The target is a bacterial enzyme, 2,3,4,5-tetrahydropyridine-2,6-dicarboxylate N-acetyltransferase. The site spans loops, short stretches of strand and one face of a helix, with acidic side chains set among nonpolar patches.

Target sequence: MCTRAAVLIGDHVMFGPNVTVITGSHRTDIVGRYMSTIGNDEKLPDNDSPIVFEGDNWVATGATILKGVTIGYGSIVAAGAIVTNDVPPFCVVGGVPAKIIKMRFREDVLKEHVRILDGLK

The binder is a nanobody of 125 residues, with this starting sequence: QVQLQESGGGLVQPGGSLRLSCAASGFISSLDPLSWVRQAPGEGREWVSYINGNGNFAYYADSVKGRFTIARDNVKNTLYLLMDSLKSDDTAVYYCARISLRSTRLRSVSGLDVWGQGTQVTVSS

In silico complex, binder last:
């Protein structure tokens, strides 16, 4: 992990091997400056942003999670995906950049799944 | 259909506290992430706080972090915002809102698909 902001990991999160988590970035917006000359003290607030795994996540081998991303509860990041935006709950995302491939469950099955899990509390 | 109704707003002195409630009717489940949003007079809407469906992660805008606490009771279908150390800058109409399950921005005003009518909070000397 290369972390310039927090990485928050909920319960029941599984990481495959070689998962990369990057909470930092660089400014790209200053006219007349090479990006390498812009120091950390010049960053905008969202250049370095927390990453959150809300719980019951499977982040498969070789996935990359970028700054400011929340992986919603119950969601899966497919192998090799590069995640640049938030992931809603109970979905599967994949690709570069990652997109929603499908929901983990049909809606009626998801309701039953959640009902059962709420009963374990 | 889902309906959200805020309550608990009022007039309070700086440094004071309030607890806002948001009663949900219809189908709100432990899947539905929920947010508080506020709108000060003459300003755009500002995201305040987020809580995920089962309540185990909560997030706050920097402007309220350490002073506000979001909570939910999925048995009562109620969302709360506990506000401490209130400042004049906190004066706004406060809304609760449901985040769409298809949203790619969980901690913003975008992607909110059901809104309450709002409750006024006024912090004044």
């Amino acid at each position: 992990m290369c972390t310039r902001a927090a990485v928050l990991i909920g319960d029941h999160v599984m990481f495959g091997p070689n998962v990369t988590v990057i909470t930092g970035s660089h400014r790209t917006d200053i006219v007349g400056r090479y990006m390498s000359t812009i120091g950390n003290d010049e960053k905008l607030p969202d250049n370095d942003s927390p990453i959150v795994f809300e719980g019951d996540n499977w982040v498969a081998t070789g996935a990359t999670i970028l700054k400011g991303v929340t992986i919603g509860y119950g969601s899966i990041v497919a192998a090799g995906a590069i995640v640049t935006n938030d992931v809603p709950p109970f979905c599967v995302v994949g690709g570069v950049p990652a997109k929603i491939i499908k929901m983990r469950f049909r809606e009626d099955v998801l309701k039953e799944h959640v009902r059962i899990l709420d009963g374990l509390k | 259909q889902v309906q959200l109704q805020e309550s608990g707003g009022g007039l309070v002195q700086p440094g004071g506290s309030l607890r806002l409630s948001c009663a949900a009717s219809g189908f709100i489940s432990s899947l539905d992430p929920l947010s508080w949003v506020r709108q000060a007079p003459g300003e755009g809407r500002e995201w305040v706080s987020y809580i995920n469906g089962n309540g185990n992660f909560a997030y706050y805008a920097d402007s309220v972090k350490g002073r506000f606490t979001i909570a939910r009771d999925n048995v009562k279908n109620t969302l709360y915002l506990l506000m401490d150390s209130l400042k004049s800058d906190d004066t706004a109409v406060y809304y609760c809102a449901r985040i769409s399950l298809r949203s790619t921005r969980l901690r913003s005003v975008s992607g909110l698909d059901v809104w309450g009518q709002g409750t006024q909070v006024t912090v004044s000397s």

Residues are numbered sequentially along each chain, without an antibody numbering scheme. All structures here are computed, and every effect on binding is a prediction rather than a measurement. Each candidate is made from the best design so far, the incumbent, and ranked against it.

The first candidate carries L31A in CDR1, and its predicted binding strength is higher than that of the starting design. Leucine lies against target F90, L110 and V114, while alanine keeps the first two contacts. This nonpolar patch may accommodate a methyl group more comfortably than a branched side chain. L31A is carried forward.

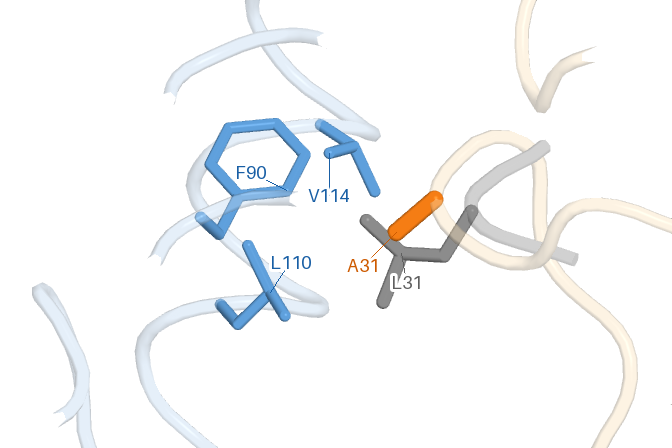
L31A beside target F90, L110 and V114, with the old side chain gray, the new one orange and target residues blue. Here and below, any dashes link polar atoms that lie close in one sampled model; only those that persist from model to model count as bonds in the text.

Per the model, binding after L101R in CDR3 moves upward. Leucine rests on target M103, whereas arginine forms a salt bridge with E107 on the target helix. Elsewhere, binder R102 settles against target I100, and binder N52 loses a hydrogen bond to target E54. The charge pair probably outweighs what is given up, and L101R joins the incumbent.

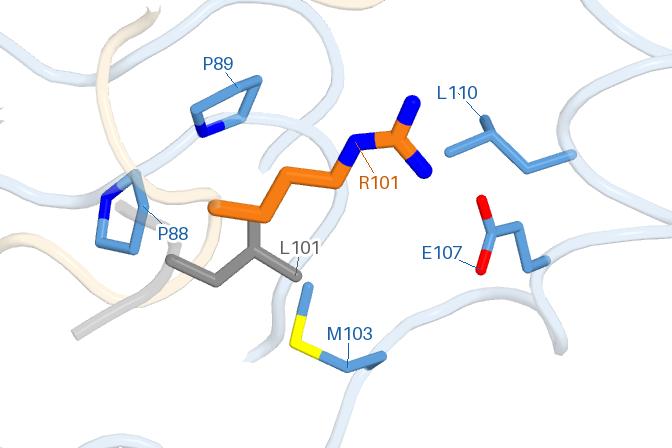
L101R with target P88, P89, M103, E107 and L110.

With the incumbent as the baseline, S30H+Y59K sharply lowers predicted affinity. In the incumbent, S30 of CDR1 hydrogen-bonds to target D118, and Y59 of CDR2 lies on target V52. The candidate cannot be placed reliably on the target, so its contacts are unknown and neither substitution can be blamed alone.

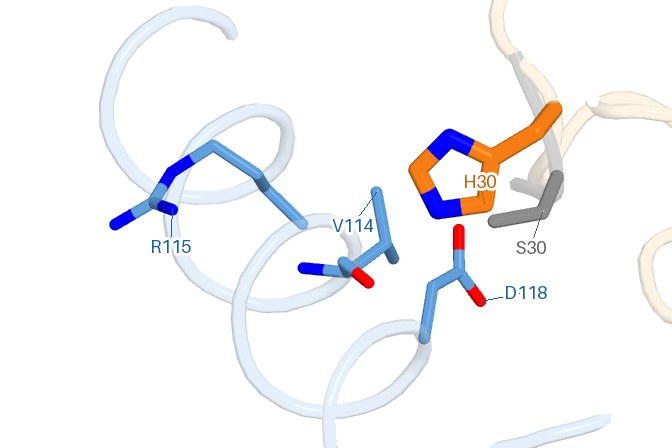
S30H laid onto the earlier design's pose, near target V114, R115 and D118.

Once N52S is made in CDR2, the binder is expected to grip about as tightly as the incumbent does. Asparagine sits against target E54, which the shorter serine only grazes. Close packing here seems dispensable in this setting, but with no gain the asparagine stays.

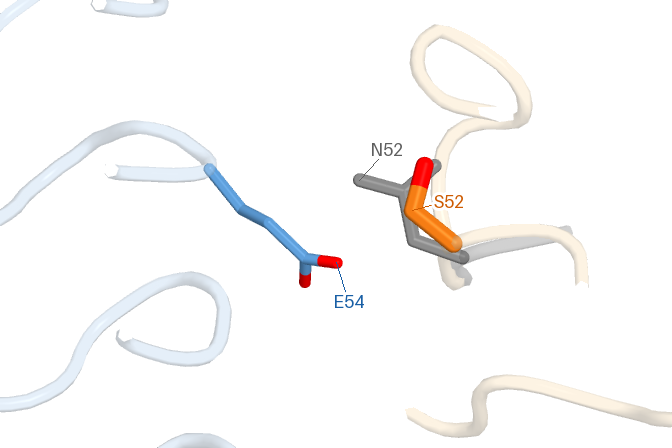
N52S beside target E54.

Predicted binding strength for F27M+T104R is higher than for the incumbent. In CDR1, methionine exchanges the phenylalanine's packing against target K111 for glancing contact with that residue and E107. In CDR3, arginine preserves the threonine's backbone-to-backbone hydrogen bond with target D86. It also hydrogen-bonds to the target backbone at N85, D86 and A98, and lies along N85, D86 and I100. Binder A31 meanwhile gains contact with target V114.

A long side chain with several hydrogen-bond donors suits a loop with exposed carbonyls, which offers a plausible explanation, although neither substitution is tested alone. Both are carried forward.

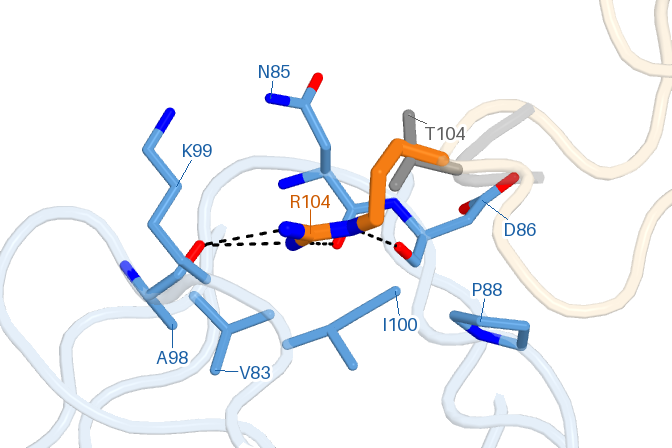
T104R among target residues including N85, D86, A98 and I100.

Modelled binding after F57K in CDR2 moves steeply downward. The phenylalanine ring covers target L8, G10, V52 and E54, and the lysine variant has no dependable pose. A flexible, charged chain is presumably a poor replacement for a broad nonpolar face, even with a glutamate nearby.

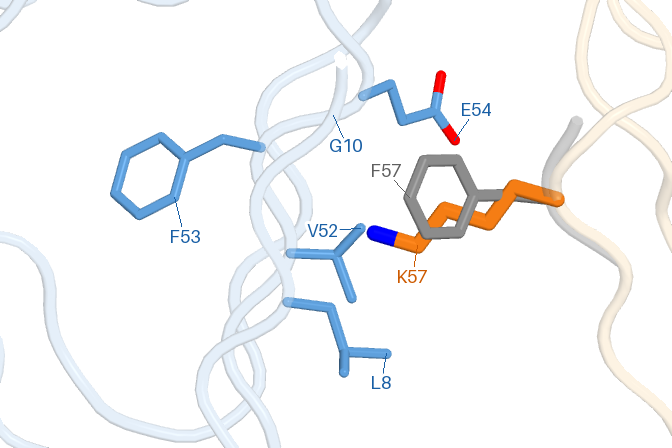
F57K laid onto the earlier design's pose, with target L8, G10, V52, F53 and E54.

S103T in CDR3 keeps predicted affinity at the incumbent's level. Serine and threonine both merely brush target D86 and P88, so the added methyl group appears to find nothing to engage. Serine is retained.

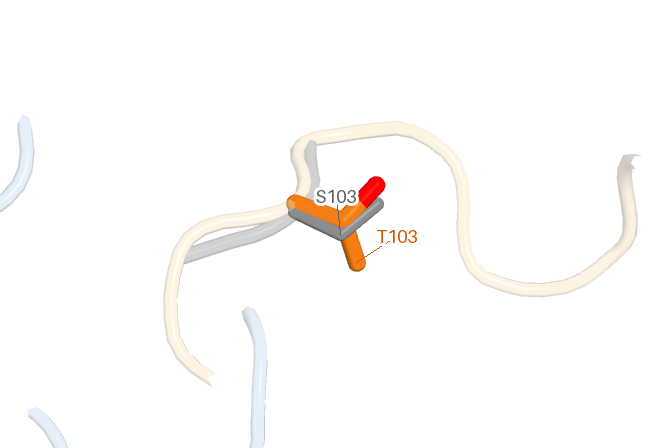
S103T, with no target residue close enough to be drawn.

With R105H in CDR3, the binder is predicted to hold the target about as firmly as before. Arginine skims target D86, and histidine skims both N85 and D86. The arginine forms no salt bridge despite the nearby acid, which may be why histidine can stand in for it. The incumbent is unchanged.

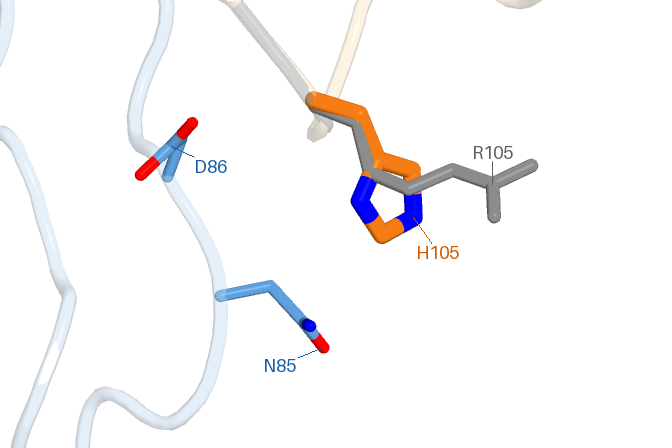
R105H beside target N85 and D86.

Computed binding strength for R104K+L106K, both in CDR3, is far lower than for the incumbent. Lysine at 104 loses the arginine's whole hydrogen-bond network and simply rests on target P88. Leucine at 106 packs against target T70 and D86, with a backbone hydrogen bond to the latter; lysine instead makes a hydrogen bond to T70 and a salt bridge with D86. Hydrogen bonds from binder Y50 to target E54 and from binder R107 to target T70 also vanish. The new salt bridge apparently cannot repay these losses, though the cost cannot be divided between the two substitutions.

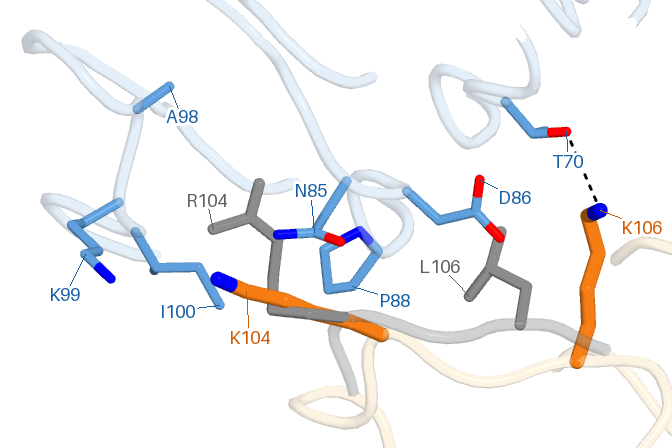
R104K+L106K with target residues including T70, N85, D86, P88 and A98.

In the model, L106I moves binding neither up nor down. Isoleucine reproduces the leucine's packing against target T70 and D86 and its backbone hydrogen bond, suggesting that either aliphatic shape fits. Binder R107 loses its hydrogen bond to target T70 at no evident cost. Leucine stays.

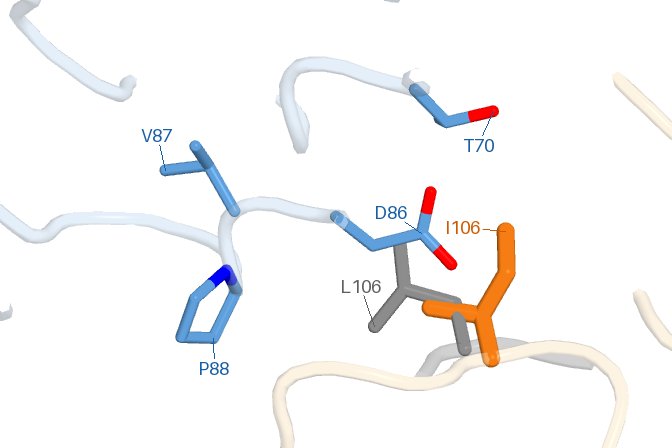
L106I with target T70, D86, V87 and P88.

Relative to the incumbent, R105F lowers predicted affinity. The arginine's faint contact with target D86 becomes an equally faint one with N85 and D86. Histidine does the same without penalty, so the contacts do not explain this result.

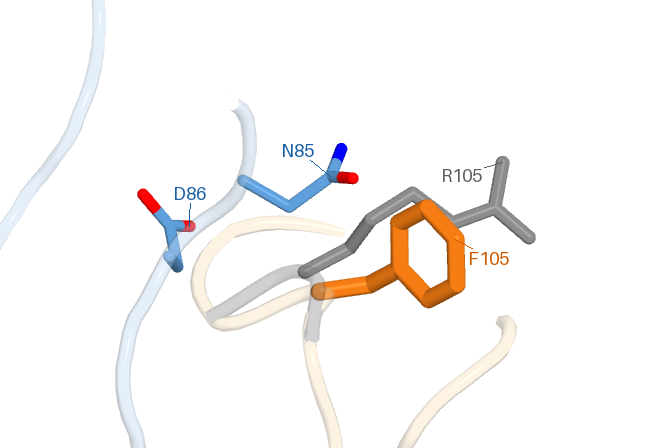
R105F beside target N85 and D86.

Once L106D is made, the binder is expected to grip far more loosely, and the model yields no trustworthy arrangement of the complex. In the incumbent's pose, aspartate would replace the leucine's packing against target T70 and D86 with a negative charge beside D86. Lost packing and repulsion are both likely causes.

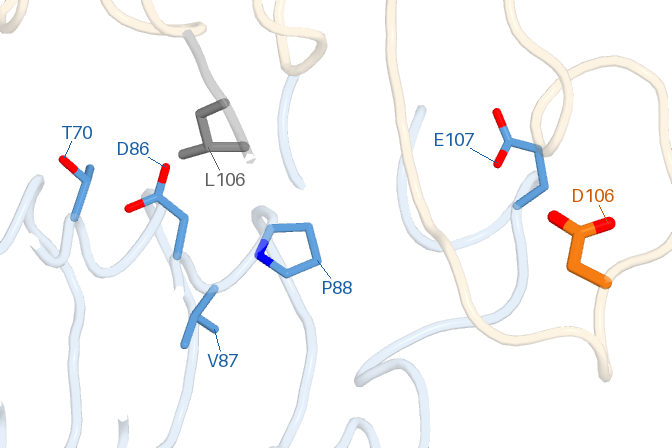
L106D laid onto the earlier design's pose, with target T70, D86, V87, P88 and E107.

Predicted binding strength for S100W+S103M in CDR3 falls far below the incumbent's. Tryptophan, like the serine it replaces, hardly reaches target P88. Methionine trades the serine's marginal contacts at 103 for packing against target V87, A98 and I100, and binder R101 gains contact with target M103. However, binder R104 loses its packing and hydrogen bond with target N85, along with its backbone pairing to target D86. The added bulk, from either substitution or both, may shift the loop out of a more valuable arrangement.

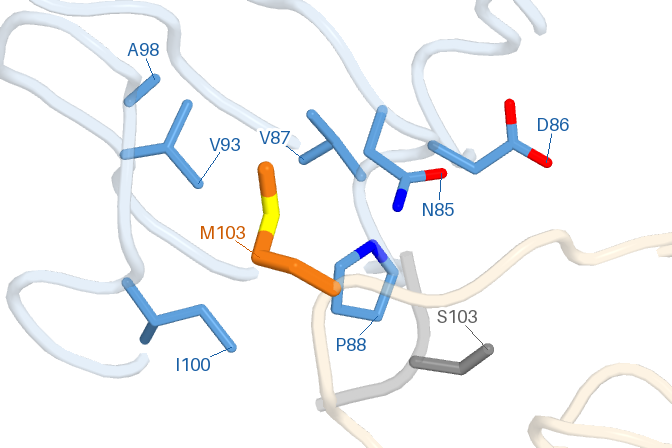
S103M, with the old binder laid onto the new pose, among target residues including D86, V87, A98 and I100.

Per the model, binding after S30Y in CDR1 moves downward. Tyrosine leans on target V114 but gives up the serine's hydrogen bond to target D118. A short polar side chain seems better matched to this end of the helix than a large ring.

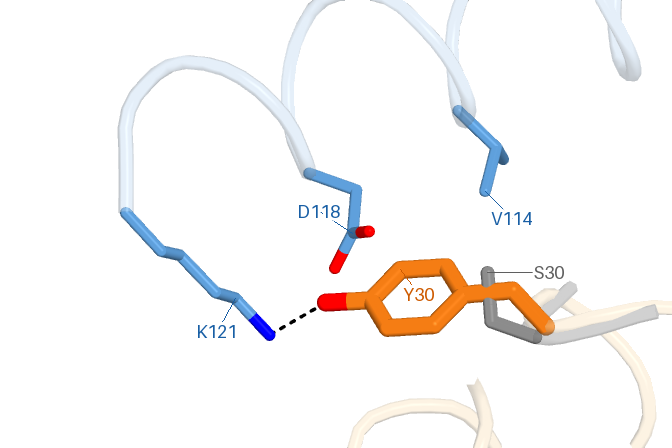
S30Y with target V114, D118 and K121.

R102L in CDR3 leaves predicted affinity at baseline. In the incumbent, arginine now makes only light contact with target P88 and I100, while leucine sits more fully against I100. The closer nonpolar contact brings no evident benefit, and arginine is kept.

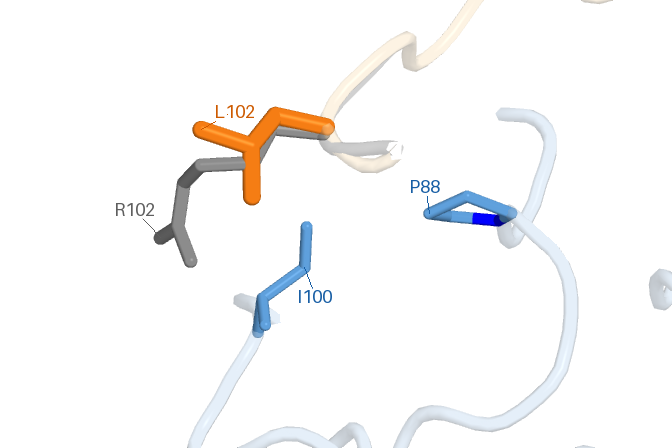
R102L beside target P88 and I100.

With A31V+R102E, the binder's predicted grip is looser than the incumbent's. Valine keeps the alanine's contacts with target L110 and V114 but loses F90. Glutamate, like arginine, remains at the fringe of target P88 and I100. A preference for a small residue at binder position 31 would agree with L31A, but the charge reversal may also matter on this acidic site.

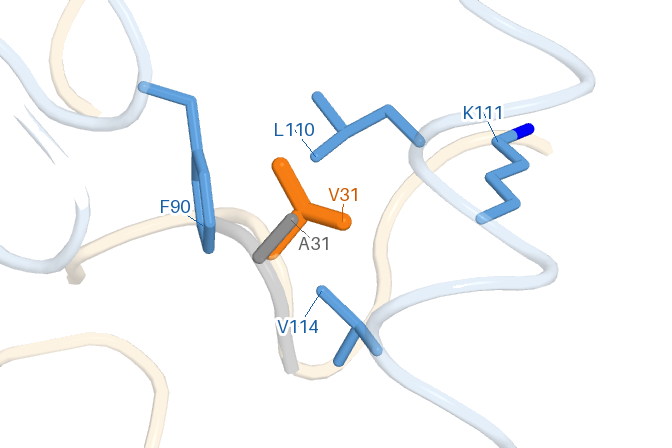
A31V with target F90, L110, K111 and V114.

Computed binding strength for N52G in CDR2 is lower than for the incumbent. In this background asparagine both packs against target E54 and hydrogen-bonds to it, whereas glycine scarcely reaches it. Contacts shift elsewhere too: binder S29 meets target V114 as binder A31 leaves it, binder S30 meets target Y73, and binder R107 hydrogen-bonds to the backbone of target G68. Since serine is tolerated with similarly little contact, the cause may be glycine's flexibility, or the loss of a hydrogen bond that the earlier incumbent lacks.

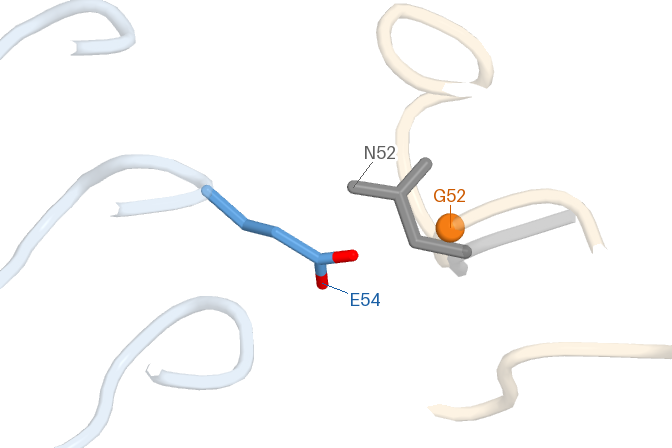
N52G beside target E54.

The best design of the series is F27M+L31A+L101R+T104R, which ranks far above the start in predicted binding and has a confidently modelled interface.

Its sequence is: QVQLQESGGGLVQPGGSLRLSCAASGMISSADPLSWVRQAPGEGREWVSYINGNGNFAYYADSVKGRFTIARDNVKNTLYLLMDSLKSDDTAVYYCARISRRSRRLRSVSGLDVWGQGTQVTVSS

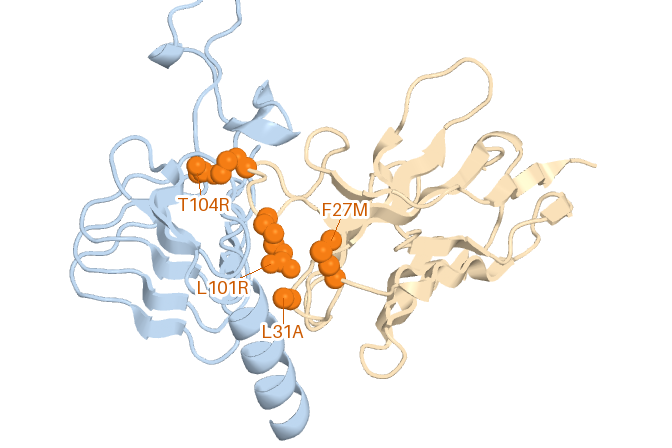
The whole final complex, with the target pale blue, the binder pale orange and side chains that differ from the start as orange spheres.

The predictions favor a binder whose CDR3 offers two arginines and an aliphatic residue. R101 pairs with target E107. R104, ranked as a gain only together with M27, bonds to the target backbone at N85, D86 and A98. Leucine or isoleucine at 106 covers target T70 and D86. In CDR1, small side chains are favored along the helix: serine at 30 for target D118, and alanine at 31 for target F90, L110 and V114. CDR2 supplies the aromatic F57 over target L8, G10 and V52, with Y50 and N52 hydrogen-bonding to target E54.

The models tolerate serine at binder position 52, leucine at 102, threonine at 103 and histidine at 105, without gain. They disfavor lysine at 57, aspartate at 106, tyrosine at 30, glycine at 52 and phenylalanine at 105. They also disfavor paired lysines at 104 and 106 and combined bulk at 100 and 103, where new contacts come at the expense of hydrogen bonds to the target backbone around D86.